Substitutions in a Minibinder for TDP-Fucosamine Acetyltransferase

The target is TDP-fucosamine acetyltransferase.

Target sequence: MFETESCHDHDLPCHRGPSRRPGPLVDGYRQFYRQPGDVDGARRFMNERFAKGDAHVLLALDEDDHAVGFAQLFPVPSTTGLASRWILNDLFVMPDARCQGAGSALLEASRELARQHGVAQLMLRTQVENATAKARYHALGWQRDEAFDTYLLAV

Starting binder sequence: MLEYALRLIDVLAKNPEDKKAYRILRVIAGSIYQAGDEEAFEKFFEAIKEAKKGNIEKAKELVKEIIEEVRKAQQ

In silico complex, binder last:
């Protein structure tokens, strides 16, 4: 799922945390909503999700150091000899923090992170009827892929 | 991302009220936190505070210290 502000299950990486002040709140996943301000629980959840993969995770904080969103990017196989590519698999912003720029900041940081890793292209998917998300991505410089169709086969 | 933070602090030197730059800086801070480097996070958070006070050179010095510390840890 690539919709901005969509809910998705993720956990924060384990660490000592900002132990002497209000830590970032992780909100927006059912597992994270159990205890407001529980940054260590959110980190354990994210560690379980990301410790086994090549995911890159960005975490958005508000002005009070509360976690208000995240983005998750994965390498995507590409044809031999073509530029490397990452998929922006998850982008989530807390409902009460939406429309305050966190989503755009996550997208811009994702672009810069990919560039720093030598990745030439990000891709995402959005529902065909989601005109709001499409307009936002277009305003940020994303372009619709007109070169390929996607075919799905149930197994 | 730390080099990007230096460029963002330069933006704030010219436009101290650039909310977009601050939001991106906070994404960088959160990502340092997620990576588990508490010392870098605390220093980076202080750099954001110094930039908000207009202390641009101090903010950049703090970020450069983090860059050097990360480089040493990777050797």
């Amino acid at each position: 799922m690539f919709e901005t502000e969509s809910c998705h299950d993720h956990d924060l990486p384990c660490h000592r945390g900002p132990s002497r002040r209000p830590g970032p709140l992780v909100d927006g996943y059912r597992q994270f909503y159990r205890q407001p301000g529980d940054v260590d629980g959110a980190r354990r959840f994210m560690n379980e999700r990301f410790a086994k993969g090549d995911a890159h995770v960005l975490l958005a904080l508000d002005e009070d150091d509360h976690a208000v969103g995240f983005a998750q990017l994965f390498p995507v196989p590409s044809t031999t000899g073509l530029a490397s590519r990452w998929i922006l698999n998850d982008l989530f912003v807390m409902p009460d923090a939406r429309c305050q720029g966190a989503g755009s900041a996550l997208l811009e940081a994702s672009r810069e992170l990919a560039r720093q890793h030598g990745v030439a292209q990000l891709m995402l998917r959005t529902q065909v009827e989601n005109a709001t998300a499409k307009a936002r991505y277009h305003a940020l410089g994303w372009q619709r892929d007109e070169a390929f169709d996607t075919y799905l086969l149930a197994v | 991302m730390l080099e990007y933070a230096l460029r963002l602090i330069d933006v704030l030197a010219k436009n101290p009220e650039d909310k977009k730059a601050y939001r991106i800086l906070r994404v960088i801070a959160g990502s340092i936190y997620q990576a588990g480097d508490e010392e870098a996070f605390e220093k980076f958070f202080e750099a954001i505070k110094e930039a908000k006070k207009g202390n641009i050179e101090k903010a950049k010095e703090l970020v450069k210290e983090i860059i050097e510390e990360v480089r040493k840890a990777q050797q």

Every structure and every effect on binding described here is computed from modelled complexes; none has been measured.

1. The first mutant carries Arg23→Glu and Phe41→Arg, and its baseline is the starting design. Arg23, on the binder's helix 2, packs on the target's Gln100 and Gly101, and its side chain hydrogen-bonds to the backbone of Gln100. Phe41, on helix 3, packs on target Leu61. The predicted effect is close to zero, so the baseline stays. Glu23 keeps only Gly101, while Arg41 forms a salt bridge with target Asp65. The pose also shifts, and binder Ser31 loses its contacts with Leu58 and Leu59. Perhaps the new charge pair offsets what is lost.

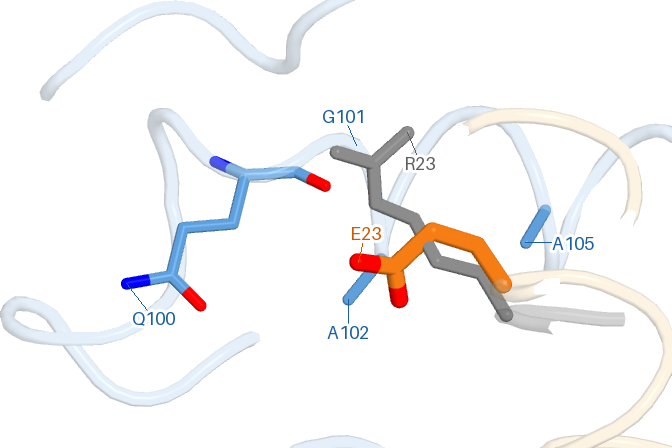
Arg23→Glu near target Gln100, Gly101, Ala102 and Ala105, with the old side chain gray, the new one orange and the target blue. The close-ups each come from a single predicted structure, whose polar contacts are dashed; some don't hold up in repeat predictions, and the text doesn't count them.

2. The next mutant combines Met1→Arg with Tyr33→Gln. Met1, in the loop before helix 1, packs on target Ala109 and Leu113, and its backbone hydrogen-bonds to Gln116. Tyr33, on helix 2, only grazes target Pro24 and Leu59. The predicted effect is strongly negative, and the baseline is kept. No reliable placement emerges, so the new contacts cannot be read. Putting a charge where Met1 meets nonpolar side chains may contribute, but the pair hides each substitution's share.

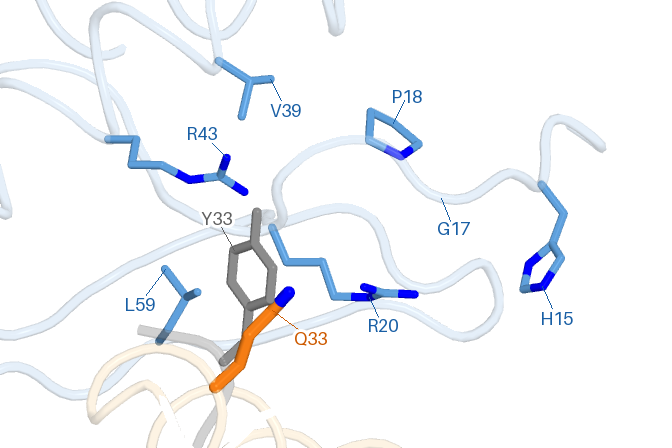
Tyr33→Gln, drawn with target residues including Val39, Arg43 and Leu59.

3. Ser31→Thr and Gln34→Arg come next, both on helix 2. Ser31 packs on target Leu58, and its side chain hydrogen-bonds to the backbone of Leu59; Gln34 packs on target Val57. There is essentially no predicted effect, and the baseline is unchanged. Thr31 repeats both of Ser31's contacts, and Arg34 still packs on Val57. With the contacts preserved, a neutral result is unsurprising.

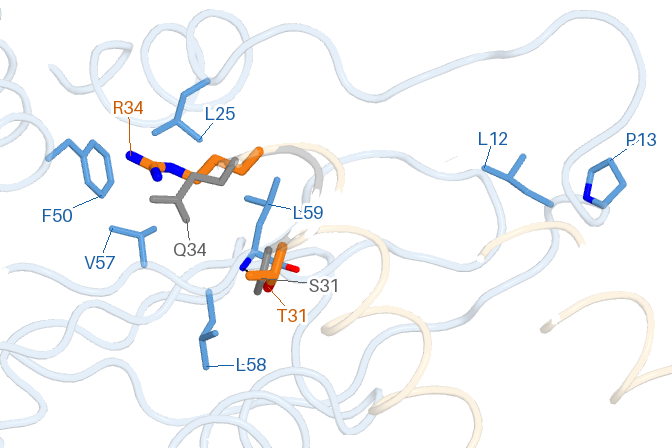
Ser31→Thr and Gln34→Arg near target Val57, Leu58 and Leu59.

4. This mutant again has Ser31→Thr, now paired with Gln34→Val. The old residues touch Leu58, Leu59 and Val57 as before. The predicted effect is positive, and this mutant becomes the baseline. Thr31 keeps its contacts, Val34 packs on target Leu59 instead of Val57, and the pose shifts so that binder Val27 also reaches Leu58. Since mutant 3 shares Thr31, the comparison favors Val over Arg at position 34, probably because a nonpolar side chain suits this nonpolar patch. Thr31's own share stays unknown.

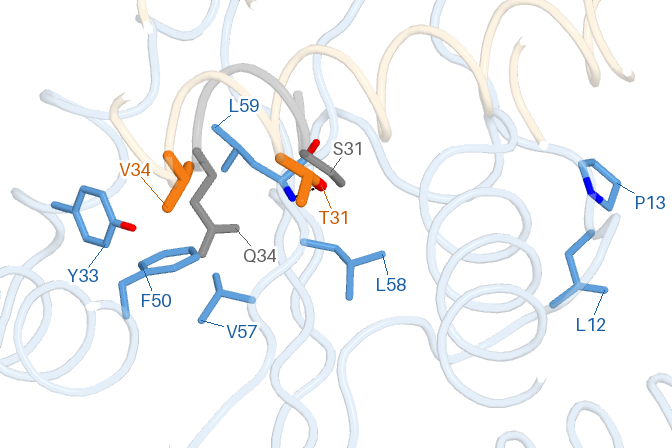
Ser31→Thr and Gln34→Val near target Val57, Leu58 and Leu59.

5. Ile24→Thr and Arg26→Ile both fall on helix 2. Ile24 packs on target Ala105 and Glu108, and Arg26 on Leu61 and Glu63. The predicted effect is strongly negative, so the baseline holds. The model gives no dependable pose from which to read new contacts. One plausible factor is the loss of Arg26's positive charge beside an acidic stretch of the target, though Ile24→Thr could matter as well.

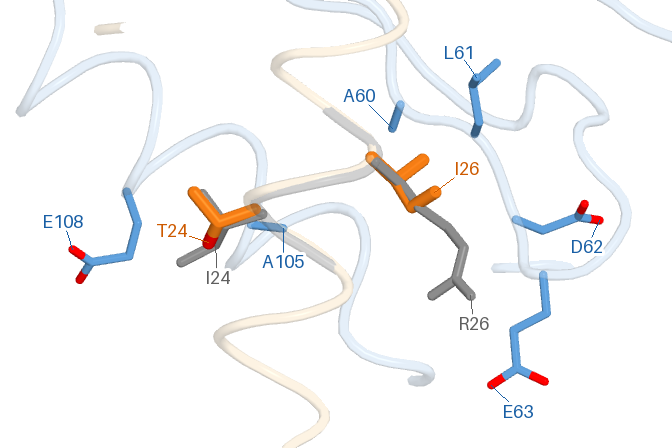
Ile24→Thr and Arg26→Ile, laid onto the baseline's pose, near target Leu61, Asp62, Glu63, Ala105 and Glu108.

6. Here Tyr4→His on helix 1 joins Val27→Ile on helix 2. Tyr4 packs on target Glu112; Val27 packs on Leu58, Ala60, Ala105, Leu106 and Ala109. The predicted effect is strongly negative, and the baseline remains. His4 still packs on Glu112, and Ile27 loses only Leu58, while binder Met1 lets go of Ala109. These small changes do not account for so large a drop.

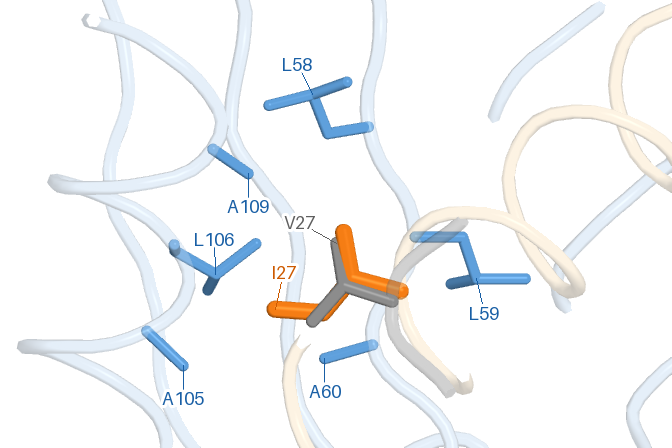
Val27→Ile among target Leu58, Ala60, Ala105, Leu106 and Ala109.

7. Arg23→Glu returns, this time with Phe45→Tyr on helix 3. In the current baseline, Arg23 packs on target Gly101 and its side chain hydrogen-bonds to the backbone of Gln100; Phe45 packs on Asp65. The predicted effect is roughly nil, and the baseline stands. Glu23 keeps Gly101 but not the hydrogen bond, whereas Tyr45 gains one to Asp65. The gain and the loss may balance.

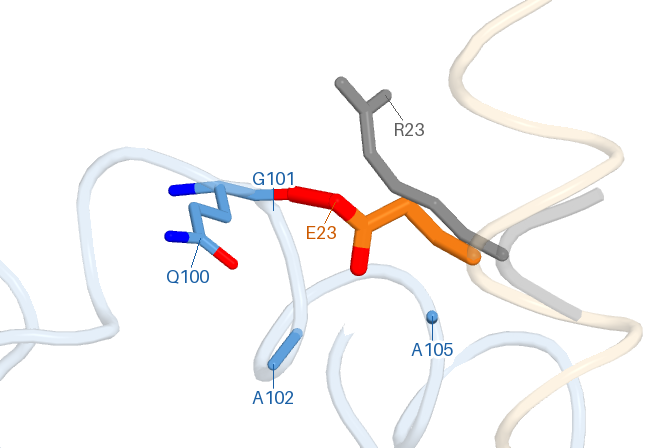
Arg23→Glu near target Gln100, Gly101, Ala102 and Ala105.

8. Ala29→Leu on helix 2 is combined with Phe45→Leu on helix 3. Ala29 makes only marginal contact with target Leu61, and Phe45 packs on Asp65. Again the predicted effect is about neutral, with no change of baseline. Leu29 now packs on Leu61, but Leu45 hardly meets Asp65. Binder Arg26 loses Leu61, and Thr31 loses its hydrogen bond to the backbone of Leu59. The added nonpolar contact at 29 seems to be paid for by its neighbors.

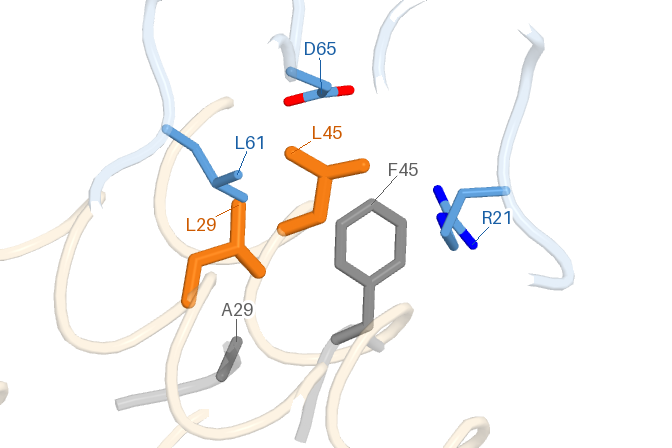
Ala29→Leu and Phe45→Leu near target Leu61 and Asp65.

9. Two helix 2 arginines change together: Arg23→Gln and Arg26→Glu. Arg23 has its side-chain hydrogen bond to the backbone of Gln100 and packs on Gly101; Arg26 packs on target Leu61 and Glu63. The predicted effect is strongly negative, and the baseline is retained. The pose is too uncertain to list contacts. Glu26 would place a negative charge near target acids, so repulsion is a reasonable suspicion.

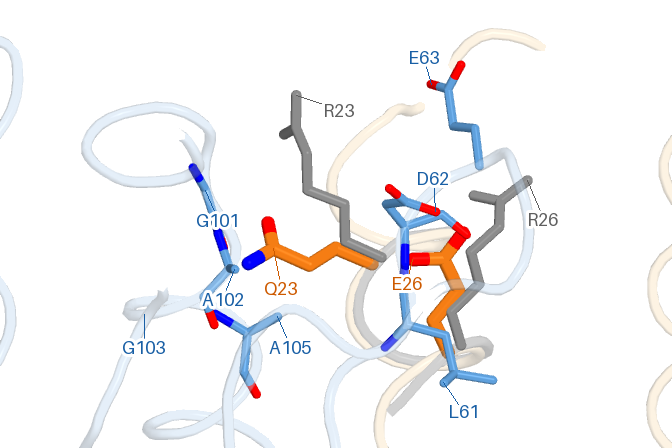
Arg23→Gln and Arg26→Glu, laid onto the baseline's pose, near target Leu61, Asp62, Glu63 and Gly101.

10. Tyr4→Arg is joined by Val34→Trp. Tyr4 packs on target Glu112, and Val34 on Leu59. The predicted effect is strongly negative, and the baseline does not move. Arg4 still packs on Glu112. Trp34 leaves Leu59 for Arg43, Met46 and Val57, while Leu58 is now touched by binder Met1 rather than Val27. Trp's bulk may disturb the neighboring packing, but Arg4 could be equally responsible.

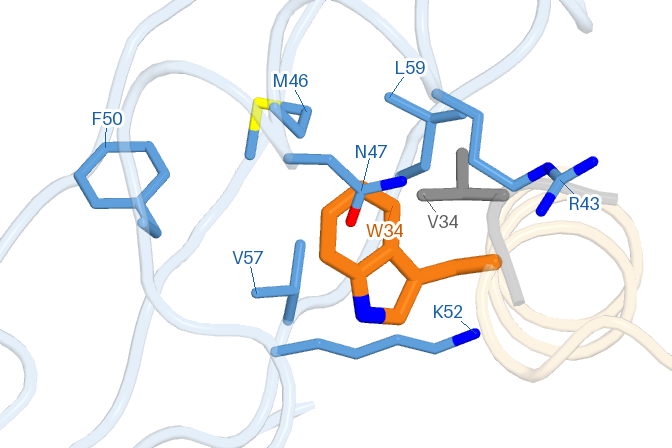
Val34→Trp near target Arg43, Met46, Val57 and Leu59.

11. Tyr4→Arg appears again, now with Thr31→Ser. Tyr4 packs on target Glu112; Thr31 packs on Leu58, and its side chain hydrogen-bonds to the backbone of Leu59. The predicted effect is strongly negative, leaving the baseline as it was. No trustworthy pose results. Ser31 is also present in the starting design, which does have a readable interface, so suspicion leans toward Arg4 without settling the matter.

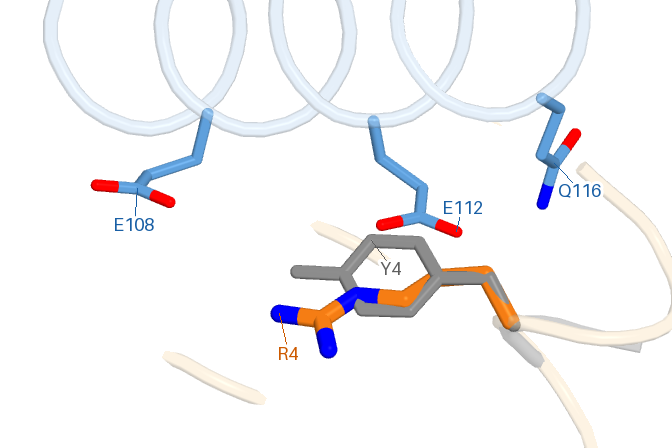
Tyr4→Arg, laid onto the baseline's pose, near target Glu108, Glu112 and Gln116.

12. Ala21→Ser on helix 2 accompanies Phe45→Leu on helix 3. Ala21 has no steady contact with the target, and Phe45 packs on target Asp65. The predicted effect is positive, and this mutant becomes the new baseline. Ser21 still touches nothing on the target, and Leu45 packs on Asp65 as Phe45 did. The contacts do not explain the gain, and neither substitution can claim it alone.

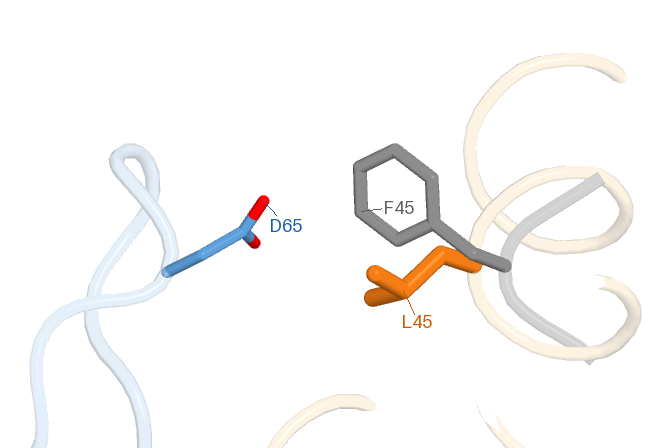
Phe45→Leu beside target Asp65.

13. Arg26→Val and Gly30→Leu, both on helix 2, make up this mutant. Arg26 now packs on target Leu61, Asp62 and Glu63, its side chain hydrogen-bonds to the backbone of Asp62, and it forms a salt bridge with Asp65. Gly30 lies close to Leu59 and Leu61 with little real contact. The predicted effect is strongly negative, and the baseline survives. No confident arrangement is modelled. Val26 cannot replace Arg's charge, though the larger residue at 30 may also do harm.

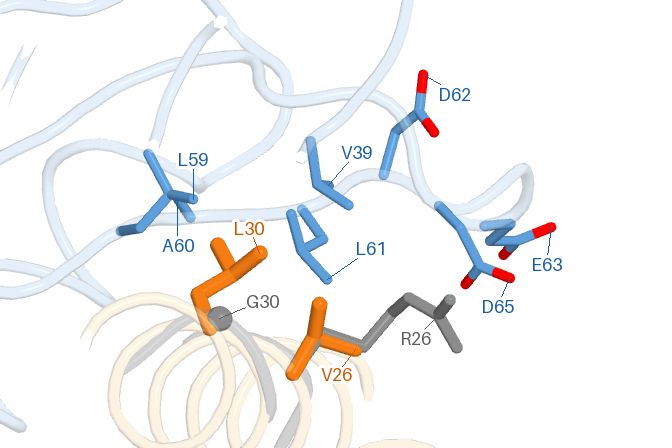
Arg26→Val and Gly30→Leu, laid onto the baseline's pose, near target Leu59, Leu61, Asp62, Glu63 and Asp65.

14. Arg7→Gln on helix 1 is paired with Val27→Tyr on helix 2. Arg7 forms a salt bridge with target Glu112, and Val27 packs on Leu58, Ala60, Ala105, Leu106 and Ala109. The predicted effect is strongly negative, and the baseline stays in place. The new interface cannot be read with confidence. Gln7 removes a charge pair and Tyr27 adds bulk; either could be at fault.

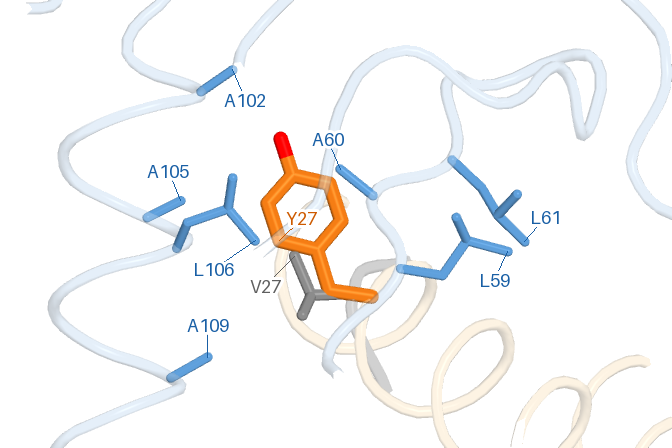
Val27→Tyr near target Ala60, Ala105, Leu106 and Ala109.

15. Arg23→Ser comes with Gly30→Met. Arg23 packs on target Gln100 and Gly101, with its side chain hydrogen-bonded to the backbone of Gln100; Gly30 sits near Leu59 and Leu61. The predicted effect is strongly negative, so the baseline is not replaced. The pose is again unresolved. Arg23→Glu is tolerated in two earlier pairs, which makes the added size at 30 a plausible, unproven cause.

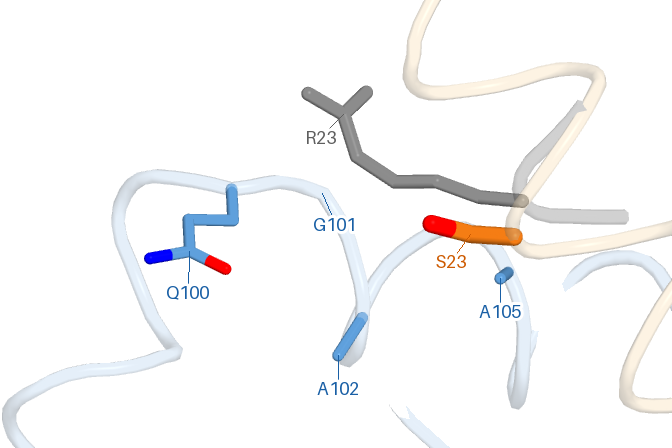
Arg23→Ser near target Gln100, Gly101, Ala102 and Ala105.

16. Met1→Phe is tried with Leu45→Lys. Met1 packs on target Ala109 and Leu113, and its backbone hydrogen-bonds to Gln116; Leu45 packs on Asp65. The predicted effect is negative, though less severely than in the mutant before, and the baseline is kept. Phe1 retains every Met1 contact and adds Leu58. Lys45 gains a salt bridge with Asp65, but Arg26 loses its own, and its hydrogen bond moves from the backbone of Asp62 to that of Leu61. The two positive side chains may compete for one acid.

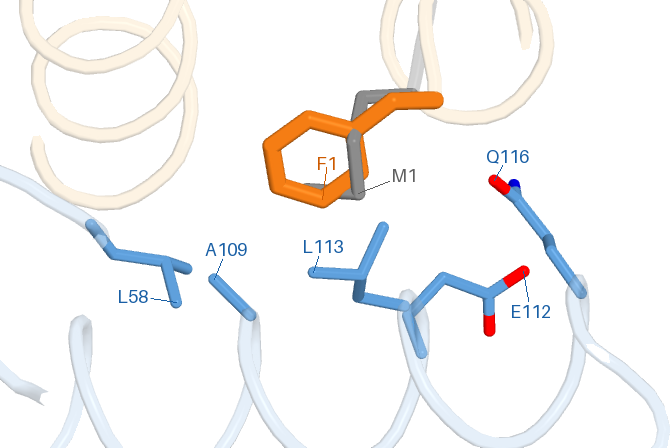
Met1→Phe near target Leu58, Ala109, Leu113 and Gln116.

17. Leu12→Val and Ala13→Gly both lie on helix 1, where neither old residue has steady contact with the target. The predicted effect is negligible, and the baseline is unchanged. The new residues touch nothing on the target either. Elsewhere, binder Arg7 comes near target Arg115, a like charge, and Val34 loses Val57. Substitutions this far from the target would be expected to have little direct influence.

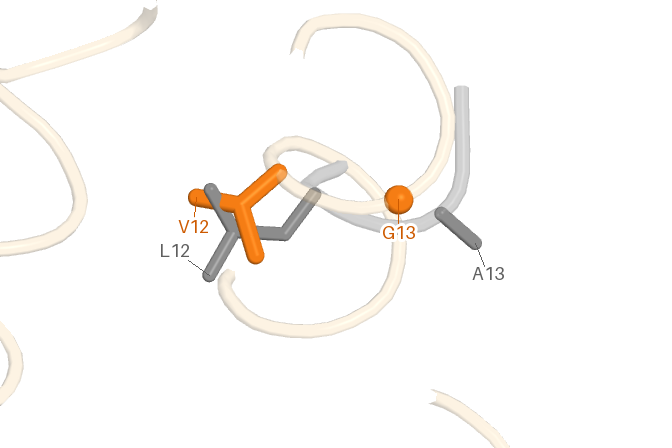
Leu12→Val and Ala13→Gly, with no target residue close enough to be drawn.

The overall best is mutant 12, which carries Ser31→Thr, Gln34→Val, Ala21→Ser and Phe45→Leu. Its predicted improvement over the starting design is large.

Final binder sequence: MLEYALRLIDVLAKNPEDKKSYRILRVIAGTIYVAGDEEAFEKFLEAIKEAKKGNIEKAKELVKEIIEEVRKAQQ

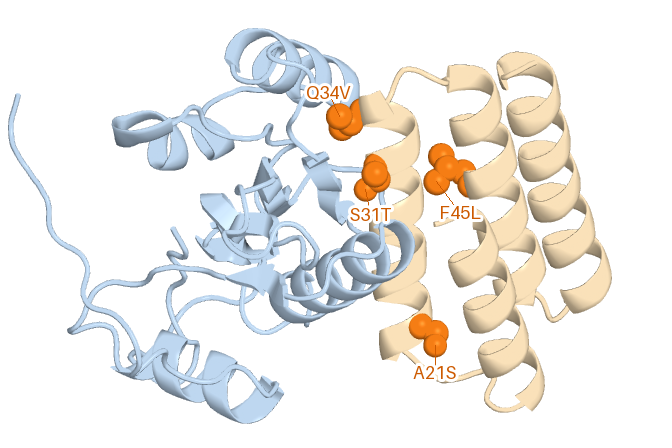
The whole final complex, target pale blue and binder pale orange, with side chains that differ from the start as orange spheres.

What does this target want from a binder? The predictions favor a helix 2 that carries most of the interface. At 27, keep Val, a compact nonpolar side chain against Leu58, Ala60, Ala105, Leu106 and Ala109; Ile and Tyr both appear in strongly negative pairs. At 34, Val is favored over Arg when Thr31 is present, and Trp is best avoided. Thr31 suits its place, packing on Leu58 and hydrogen-bonding to the backbone of Leu59.

At 26, keep Arg beside Asp62, Glu63 and Asp65: Ile, Glu and Val all coincide with strongly negative effects, though always with a partner. Keep Gly30 small, with the same caution. Position 23 is more forgiving, since Glu is neutral in two pairs; Gln and Ser remain unresolved.

On helix 1, Tyr4 and Arg7 both meet Glu112, and no pair that changes either one does well. Met1 offers a nonpolar contact for Ala109 and Leu113, where a charge looks risky. On helix 3, Leu45 belongs to the best design, but its benefit is not isolated, and adding Lys there may only draw Asp65 away from Arg26.